# Binder design against a GIY-YIG nuclease family protein from Eubacteriales

Target sequence: MADKETKKQLISAYKERARTQAGGVYLIRNKENGRIFLDDAPDISAAENRFCFAQQTGSCVNIRLGKDWARYGGGAFEFEALETIDKNEDQTAAEFRDDLDVLKNMWLEKYDPAVLY

Starting binder: SREKRKAYYQRLFDFTAAKLEKRYGKALEEVERNAGKFSPEEVEELKREIMEHKEEQIEHIRRMIEKRLEEEQ

This is the structural model for those sequences.
């Protein structure tokens, strides 16, 4: 009982500190050719930070972009968050990943497969 | 088209639900493999909880998809 209440309090505090943290669907667009990489992330802010860091260091953010990243440079790409959702308190991480996958596939349907990385 | 989108979303739901059924089915099998470590009452309670979580998540996914279809009408 005490461990459960203590764990609940710690989780609640962490959740408040990360309440601006949301998962969602984003894309990375190559401005040179209009191609896009569309994916989900459990933490959209972290995904954007990884993208920005990759641009600054010259490392490719994702292996699927590797050829065009090398060819056009990281500066040719841009990040866009398409939609965000918050994890429900009672959801497991796996259940939240299910939500994200469904959201991603609903967004994927809107795009011509020919432009997808 | 609207009919193609509705058909796509139905297939997306069916695929997702099948994935969930498989994942929770494996969880139920794990409970059975460990049943000797628990009382019969504990085993039944674990199974019930797993099935409830499954049904809740499937219904949640259904509502997500239905809401999107309504918004796009």
């Amino acid at each position: 009982m005490a461990d459960k209440e203590t764990k609940k309090q710690l989780i609640s505090a962490y959740k408040e500190r990360a309440r601006t943290q949301a998962g969602g669907v984003y894309l990375i667009r190559n401005k040179e050719n209009g191609r896009i990489f569309l994916d989900d992330a459990p933490d959209i802010s972290a995904a954007e930070n990884r993208f920005c860091f990759a641009q600054q260091t010259g490392s490719c953010v994702n292996i699927r972009l590797g050829k065009d990243w090398a060819r056009y440079g990281g500066g040719a790409f841009e990040f866009e968050a398409l939609e965000t959702i918050d994890k429900n308190e009672d959801q497991t991480a796996a259940e939240f990943r299910d939500d994200l996958d469904v959201l991603k596939n609903m967004w994927l349907e809107k795009y011509d497969p020919a432009v997808l990385y | 088209s609207r009919e193609k989108r509705k058909a796509y979303y139905q297939r997306l739901f069916d695929f997702t639900a099948a994935k969930l059924e498989k994942r929770y089915g494996k969880a139920l099998e794990e409970v059975e493999r460990n049943a000797g470590k628990f009382s019969p009452e504990e085993v039944e309670e674990l199974k019930r909880e797993i099935m409830e979580h499954k049904e809740e998540q499937i219904e949640h996914i259904r509502r997500m998809i239905e809401k999107r279809l309504e918004e796009e009408q």

All structures and binding effects here are computed, and none has been measured.

## Round 1

Q: The binder's replacements are leucine 12 to arginine, glutamine 57 to arginine, isoleucine 61 to proline and glutamate 72 to leucine. On the target, Leu12 touches Val102 and Asn105, Gln57 hydrogen-bonds to Glu95 and Asp99, Ile61 touches Asp99 and Val102, and Glu72 pairs with Lys110. How would the interaction change?

A: It is predicted to weaken, so the starting binder remains the running best. No reliable pose emerges, but proline may disrupt the binder's second helix.

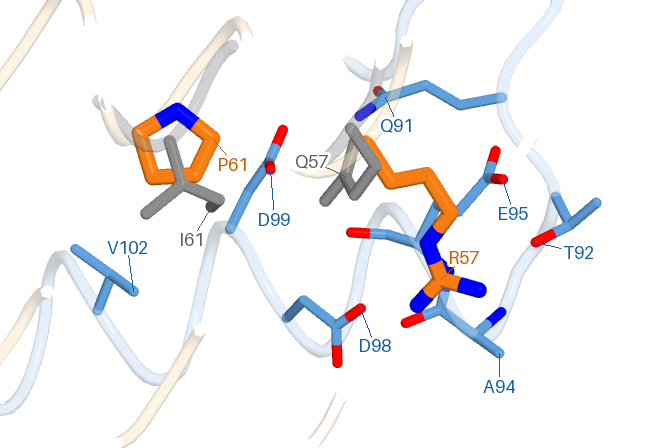
Glutamine 57 to arginine and isoleucine 61 to proline near target Glu95, Asp99 and Val102, with old side chains gray, new ones orange and target residues blue. In every panel, a dashed line is a polar contact in that particular model; the text counts only contacts that most of the models share.

## Round 2

Q: Take arginine 5 to phenylalanine, glutamine 57 to tyrosine, isoleucine 65 to leucine and arginine 68 to proline. The originals contact, respectively, the target's Glu109; Glu95 and Asp99; Val102; and Glu83 and Met106. Would this bind better or worse than the running best?

A: Worse, by prediction, and it is dropped. Its placement is uncertain, though proline cannot keep the Glu83 salt bridge and probably strains the helix.

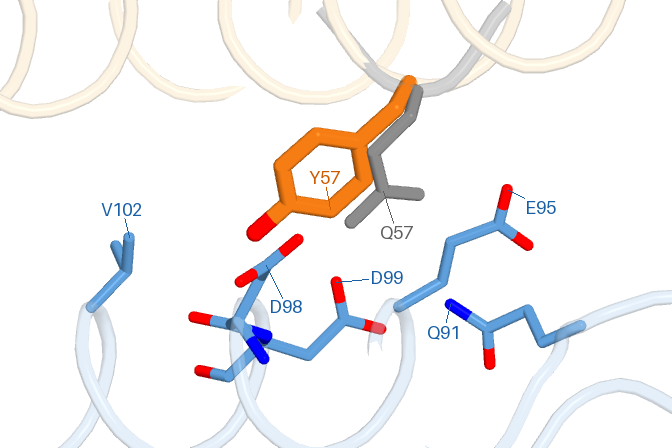
Glutamine 57 to tyrosine near target Glu95 and Asp99.

## Round 3

Q: Lys19, Arg23 and Glu72 form salt bridges with target Asp101, Asp98 and Lys110, while Gln57 bonds to Glu95 and Asp99. With lysine 19 to glutamate, arginine 23 to methionine, glutamine 57 to leucine and glutamate 72 to histidine, does the binder hold on differently?

A: Yes, its predicted hold is far weaker, and the variant is discarded. With no dependable pose, losing three salt bridges is only a plausible explanation.

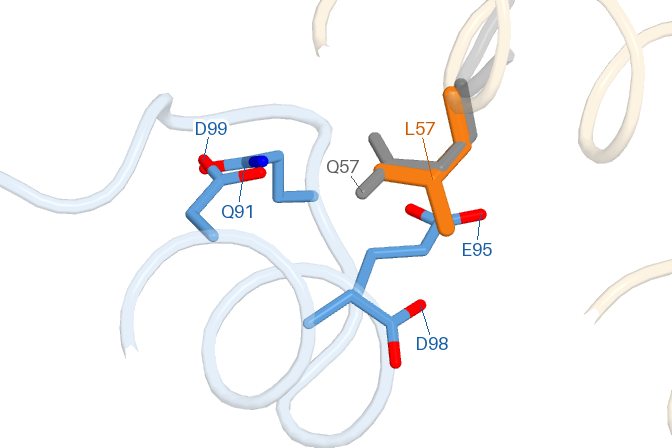
Glutamine 57 to leucine near target Glu95 and Asp99.

## Round 4

Q: Do lysine 19 to glutamate, arginine 23 to glutamine, glutamine 57 to tyrosine and histidine 60 to valine reduce binding? The originals engage target Asp101, Asp98, Glu95 and Asp99, with Gln57 and His60 sharing Asp99.

A: Yes, predicted binding falls, and the running best stays. The new contacts are unresolved, but this acidic stretch probably disfavors losing positive partners and gaining a negative one.

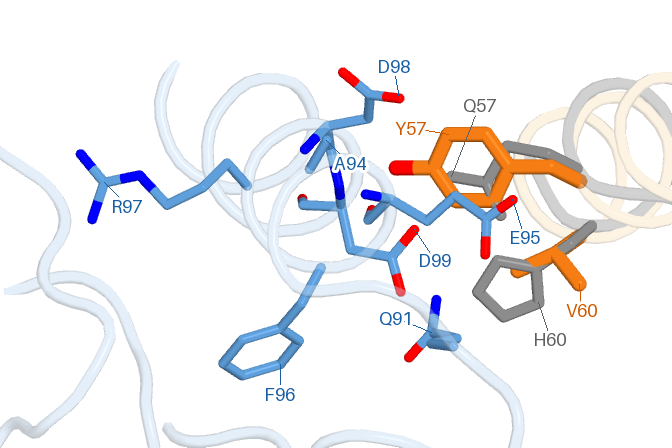
Glutamine 57 to tyrosine and histidine 60 to valine near target Glu95 and Asp99.

## Round 5

Q: Leu12 and Ile61 both rest against target Val102, and Glu72 pairs with target Lys110. What affinity change is expected from leucine 12 to tyrosine, isoleucine 61 to valine and glutamate 72 to arginine?

A: A predicted decrease, so none is kept. The complex is not modelled reliably; packing around Val102 may suffer, and Arg72 could repel Lys110.

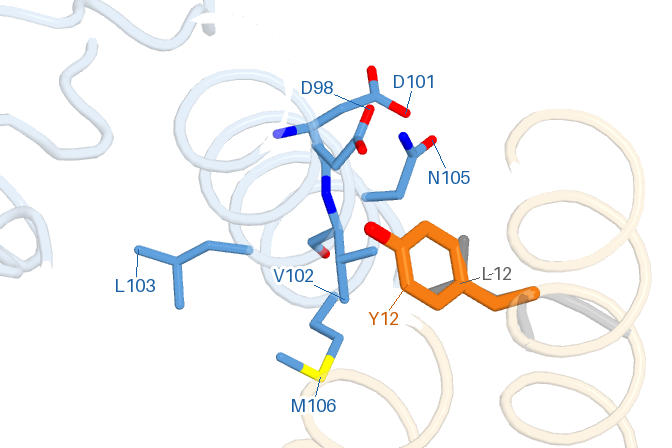
Leucine 12 to tyrosine near target Val102 and Asn105.

## Round 6

Q: How would arginine 5 to lysine, arginine 23 to aspartate, glutamine 57 to aspartate and arginine 68 to phenylalanine change the interaction? The originals' target partners include Glu109, Asp98, Glu95 and Glu83, respectively.

A: They are expected to weaken it and are set aside. No clear pose results, but the target's carboxylates would likely repel two new aspartates.

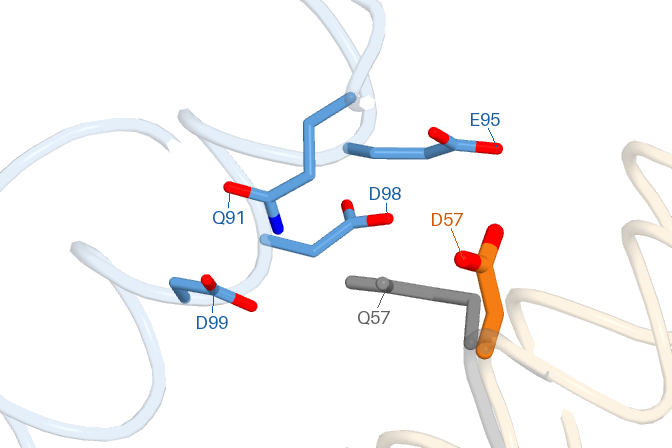
Glutamine 57 to aspartate near target Glu95 and Asp99.

## Round 7

Q: Tyr8 hydrogen-bonds to the backbone of target Asn105, while Lys19, Gln57 and Glu72 engage target Asp101, Glu95 and Lys110. Would tyrosine 8 to methionine, lysine 19 to asparagine, glutamine 57 to arginine and glutamate 72 to aspartate bind better or worse?

A: Predicted binding is worse, leaving the running best unchanged. The arrangement is uncertain, although methionine lacks tyrosine's hydroxyl and asparagine cannot form a salt bridge.

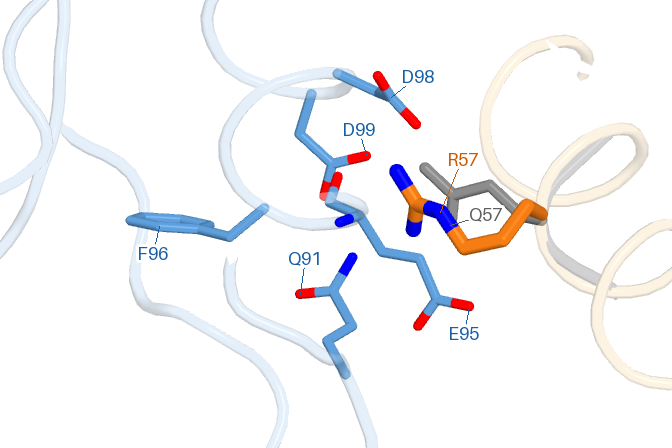
Glutamine 57 to arginine near target Glu95 and Asp99.

## Round 8

Q: Leu12 and Ile65 touch target Val102, and Arg68 meets target Glu83 and Met106. If we swap in leucine 12 to phenylalanine, isoleucine 65 to valine and arginine 68 to asparagine, does the hold change?

A: Yes, it loosens in the prediction, and the variant is dropped. Its contacts cannot be assigned, but short, neutral asparagine is probably a poor partner for Glu83.

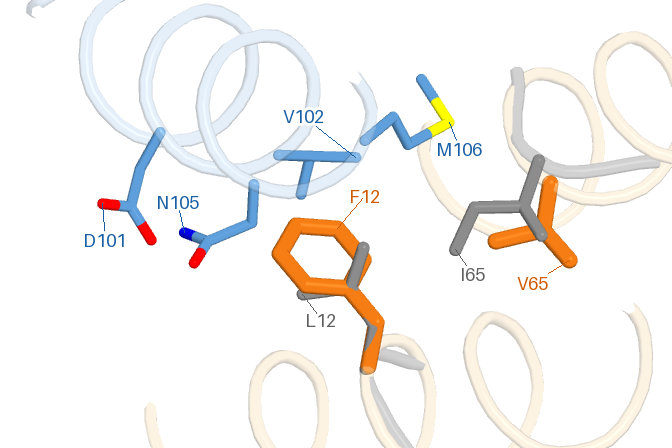
Leucine 12 to phenylalanine and isoleucine 65 to valine near target Val102 and Asn105.

## Round 9

Q: Do threonine 16 to glycine, isoleucine 61 to leucine and arginine 68 to leucine reduce binding? The first two originals lie against target Val102; the third pairs with target Glu83.

A: Yes, computed binding drops, so nothing carries forward. No trustworthy pose appears. Glycine may leave a gap and loosen its helix, while Leu68 offers no charge.

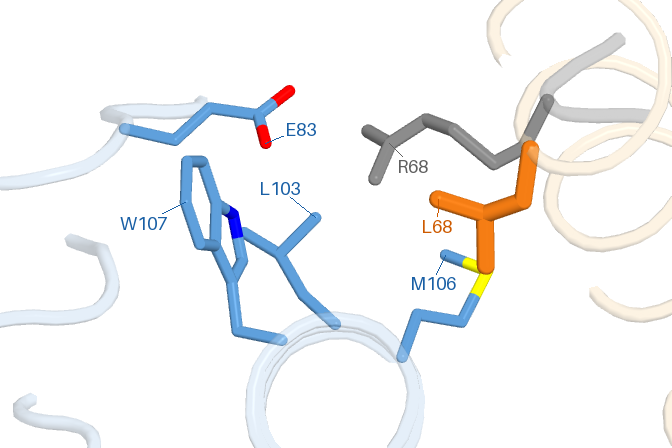
Arginine 68 to leucine near target Glu83 and Met106.

## Round 10

Q: On the target, Tyr8 and Leu12 contact Asn105, Leu20 grazes Asp98, and Glu72 pairs with Lys110. What is the expected affinity change for tyrosine 8 to arginine, leucine 12 to phenylalanine, leucine 20 to lysine and glutamate 72 to glutamine?

A: A decrease is predicted, and the running best stands. The pose is unsettled, so contacts cannot explain this, but added positive charge alone seems insufficient.

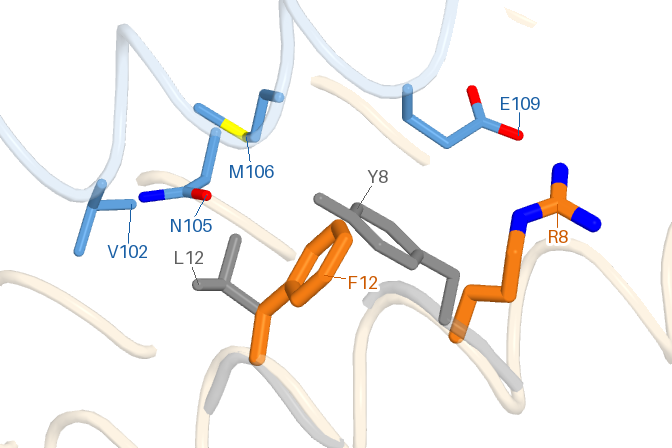
Leucine 12 to phenylalanine and tyrosine 8 to arginine near target Val102, Asn105 and Glu109.

## Round 11

Q: Arg23 and Arg68 form salt bridges with target Asp98 and Glu83; Met64 and Ile65 touch target Asp99 and Val102. How would arginine 23 to alanine, methionine 64 to glutamine, isoleucine 65 to valine and arginine 68 to leucine change the interaction?

A: It would be much weaker, by prediction, and the set is rejected. No firm pose is available, but losing two salt bridges along with nonpolar packing may be responsible.

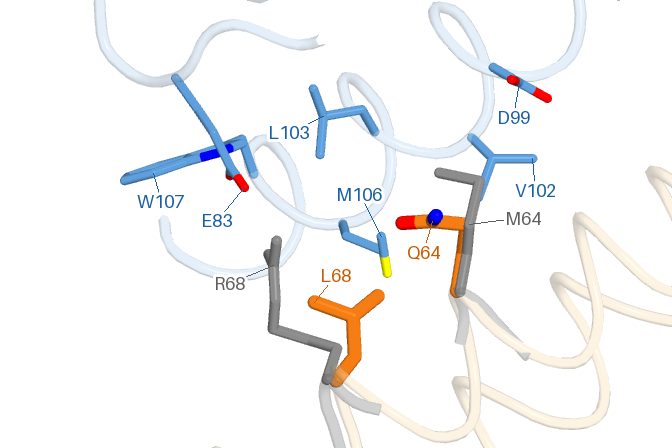
Arginine 68 to leucine and methionine 64 to glutamine near target Glu83, Asp99 and Met106.

## Round 12

Q: Consider arginine 5 to lysine, lysine 37 to aspartate, histidine 53 to methionine and methionine 64 to glutamate. Arg5 touches target Glu109, Lys37 has no steady partner, His53 hydrogen-bonds to target Glu95, and Met64 touches target Asp99. Would binding be better or worse?

A: Worse in the model, so these are dropped. The placement is doubtful, but Met53 cannot donate that hydrogen bond, and Glu64 may repel Asp99.

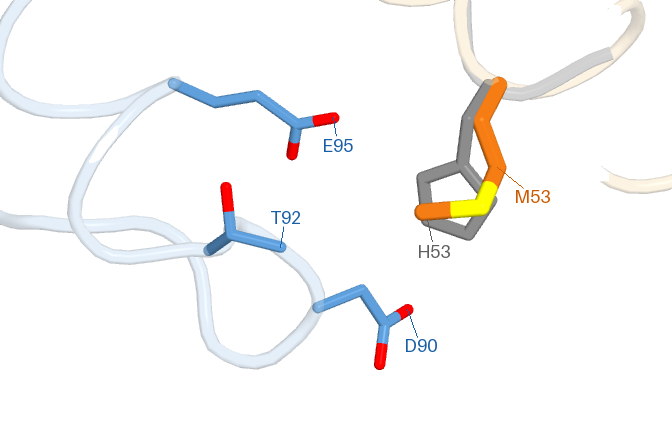
Histidine 53 to methionine near target Glu95.

## Round 13

Q: Tyr9, Thr16, Leu20 and Glu72 meet target Met106, Val102, Asp98 (lightly) and Lys110. With tyrosine 9 to glutamate, threonine 16 to phenylalanine, leucine 20 to asparagine and glutamate 72 to threonine, does the hold change?

A: Yes, it is predicted to slip greatly, and the running best remains. No convincing pose forms. Glutamate probably suits nonpolar Met106 poorly, and Phe16 may crowd Val102.

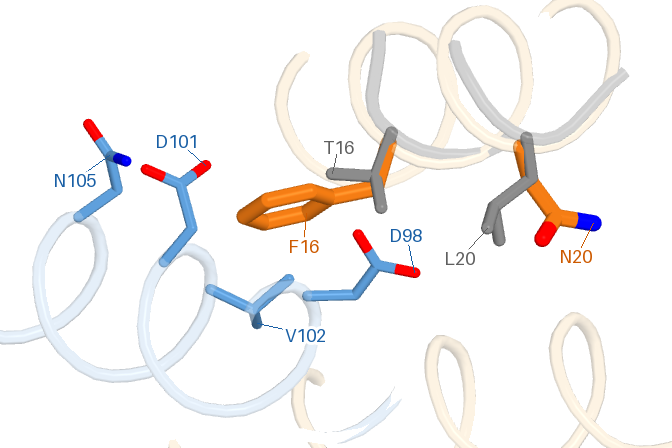
Threonine 16 to phenylalanine and leucine 20 to asparagine near target Asp98 and Val102.

## Round 14

Q: Do arginine 5 to lysine, aspartate 14 to glutamate, glutamate 49 to leucine and glutamine 57 to arginine reduce binding? Arg5 touches target Glu109, Gln57 hydrogen-bonds to target Asp99 and the Glu95 backbone, and the others lack steady target contacts.

A: No, predicted binding rises greatly, making this the running best. Arg57 keeps the Glu95 contacts and forms a salt bridge with Asp99. Lys5 still touches Glu109, now joined by the binder's Tyr9, while Glu14 and Leu49 have no lasting target partner.

The salt bridge plausibly helps, but no replacement is tested alone. Arg57 also appears in rounds 1 and 7, and Lys5 in rounds 6 and 12, where accompanying changes may mask any benefit.

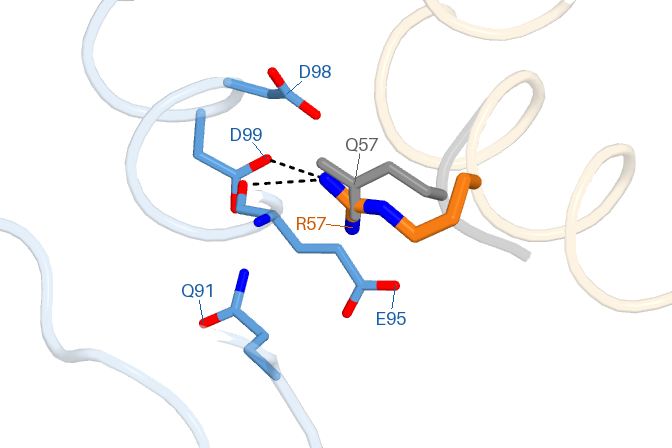
Glutamine 57 to arginine near target Glu95 and Asp99.

## Round 15

Q: What affinity change is expected from phenylalanine 15 to aspartate, leucine 20 to phenylalanine, valine 43 to alanine and glutamate 66 to aspartate? Leu20 just brushes target Asp98; the others make no steady target contact.

A: A predicted increase, and all four join the running best. Phe20 rests against Asp98, while the rest still lack steady contacts. The larger ring may fill space that leucine leaves open, though its contribution is not isolated.

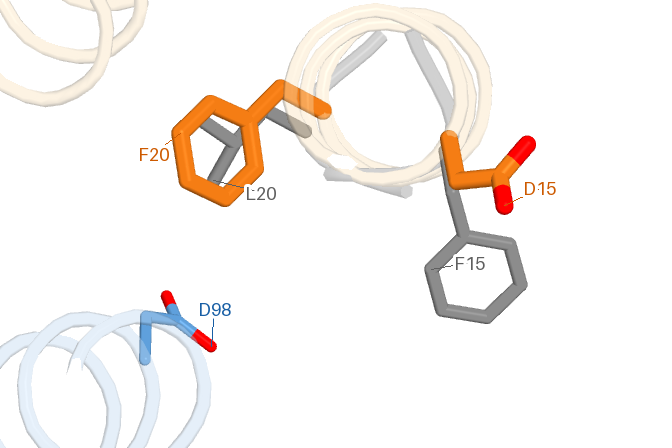
Leucine 20 to phenylalanine and phenylalanine 15 to aspartate, with target Asp98.

## Round 16

Q: Tyr9 lies against target Met106 and Glu109; Ala17 and Leu28 have no consistent target partner. How would tyrosine 9 to phenylalanine, alanine 17 to valine and leucine 28 to valine change the interaction?

A: They are predicted to strengthen it and enter the running best. Phe9 keeps both contacts, and neither valine gains any, so contacts do not explain the improvement. Losing the hydroxyl may suit nonpolar Met106, or the valines may alter the binder's own packing.

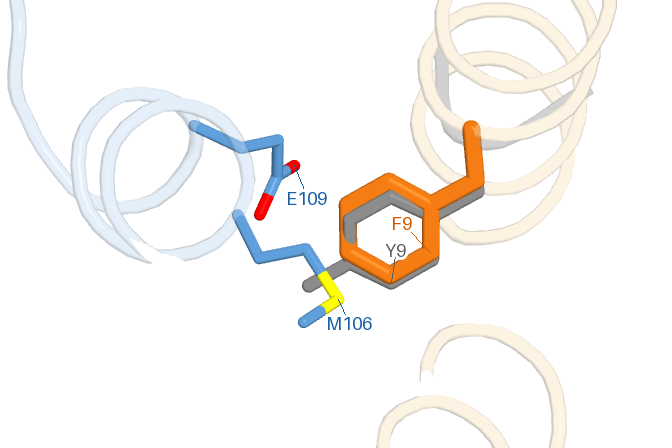
Tyrosine 9 to phenylalanine near target Met106 and Glu109.

## What this target wants

The best design combines rounds 14, 15 and 16. It has a confidently modelled interface and far better predicted binding than the start.

Final binder: SREKKKAYFQRLFEDTVAKFEKRYGKAVEEVERNAGKFSPEEAEELKRLIMEHKEERIEHIRRMIDKRLEEEQ

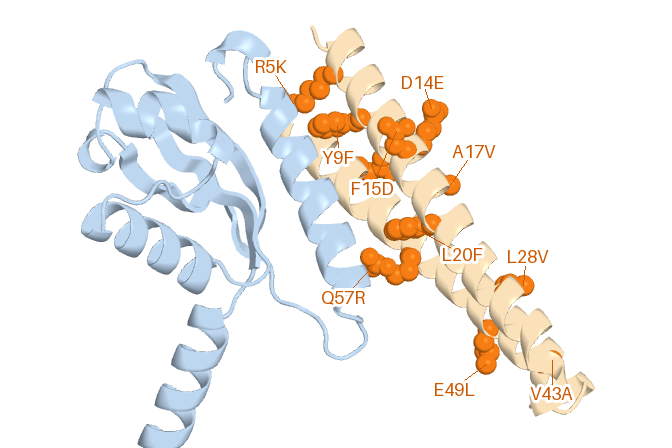
The final complex, with the target pale blue, the binder pale orange and side chains that differ from the start as orange spheres.

The predictions favor two binder helices lying along the target's acidic helix from Ala94 to Lys110. Its carboxylates suit positive or hydrogen-bonding side chains: binder Lys19 and Arg23 pair with Asp98, Arg57 and His60 engage Asp99, and Tyr24, His53 and Arg57 bond to Glu95. Binder Arg68 pairs with Glu83 on a nearby target strand, and binder Glu72 pairs with Lys110, despite lying near like-charged Glu109.

Packing centers on target Val102, covered by the binder's small Thr16 and nonpolar Ile61, Met64 and Ile65. Binder Leu12 touches Asn105, and the rings of Tyr8, Phe9 and Phe20 meet Asn105, Met106 and Asp98, respectively.

Because replacements always come in groups, individual effects remain inferences. The predictions discourage helical prolines, acidic residues facing the target's carboxylates, lost salt bridges at binder positions 19, 23, 68 and 72, and reshaping the side chains around target Val102.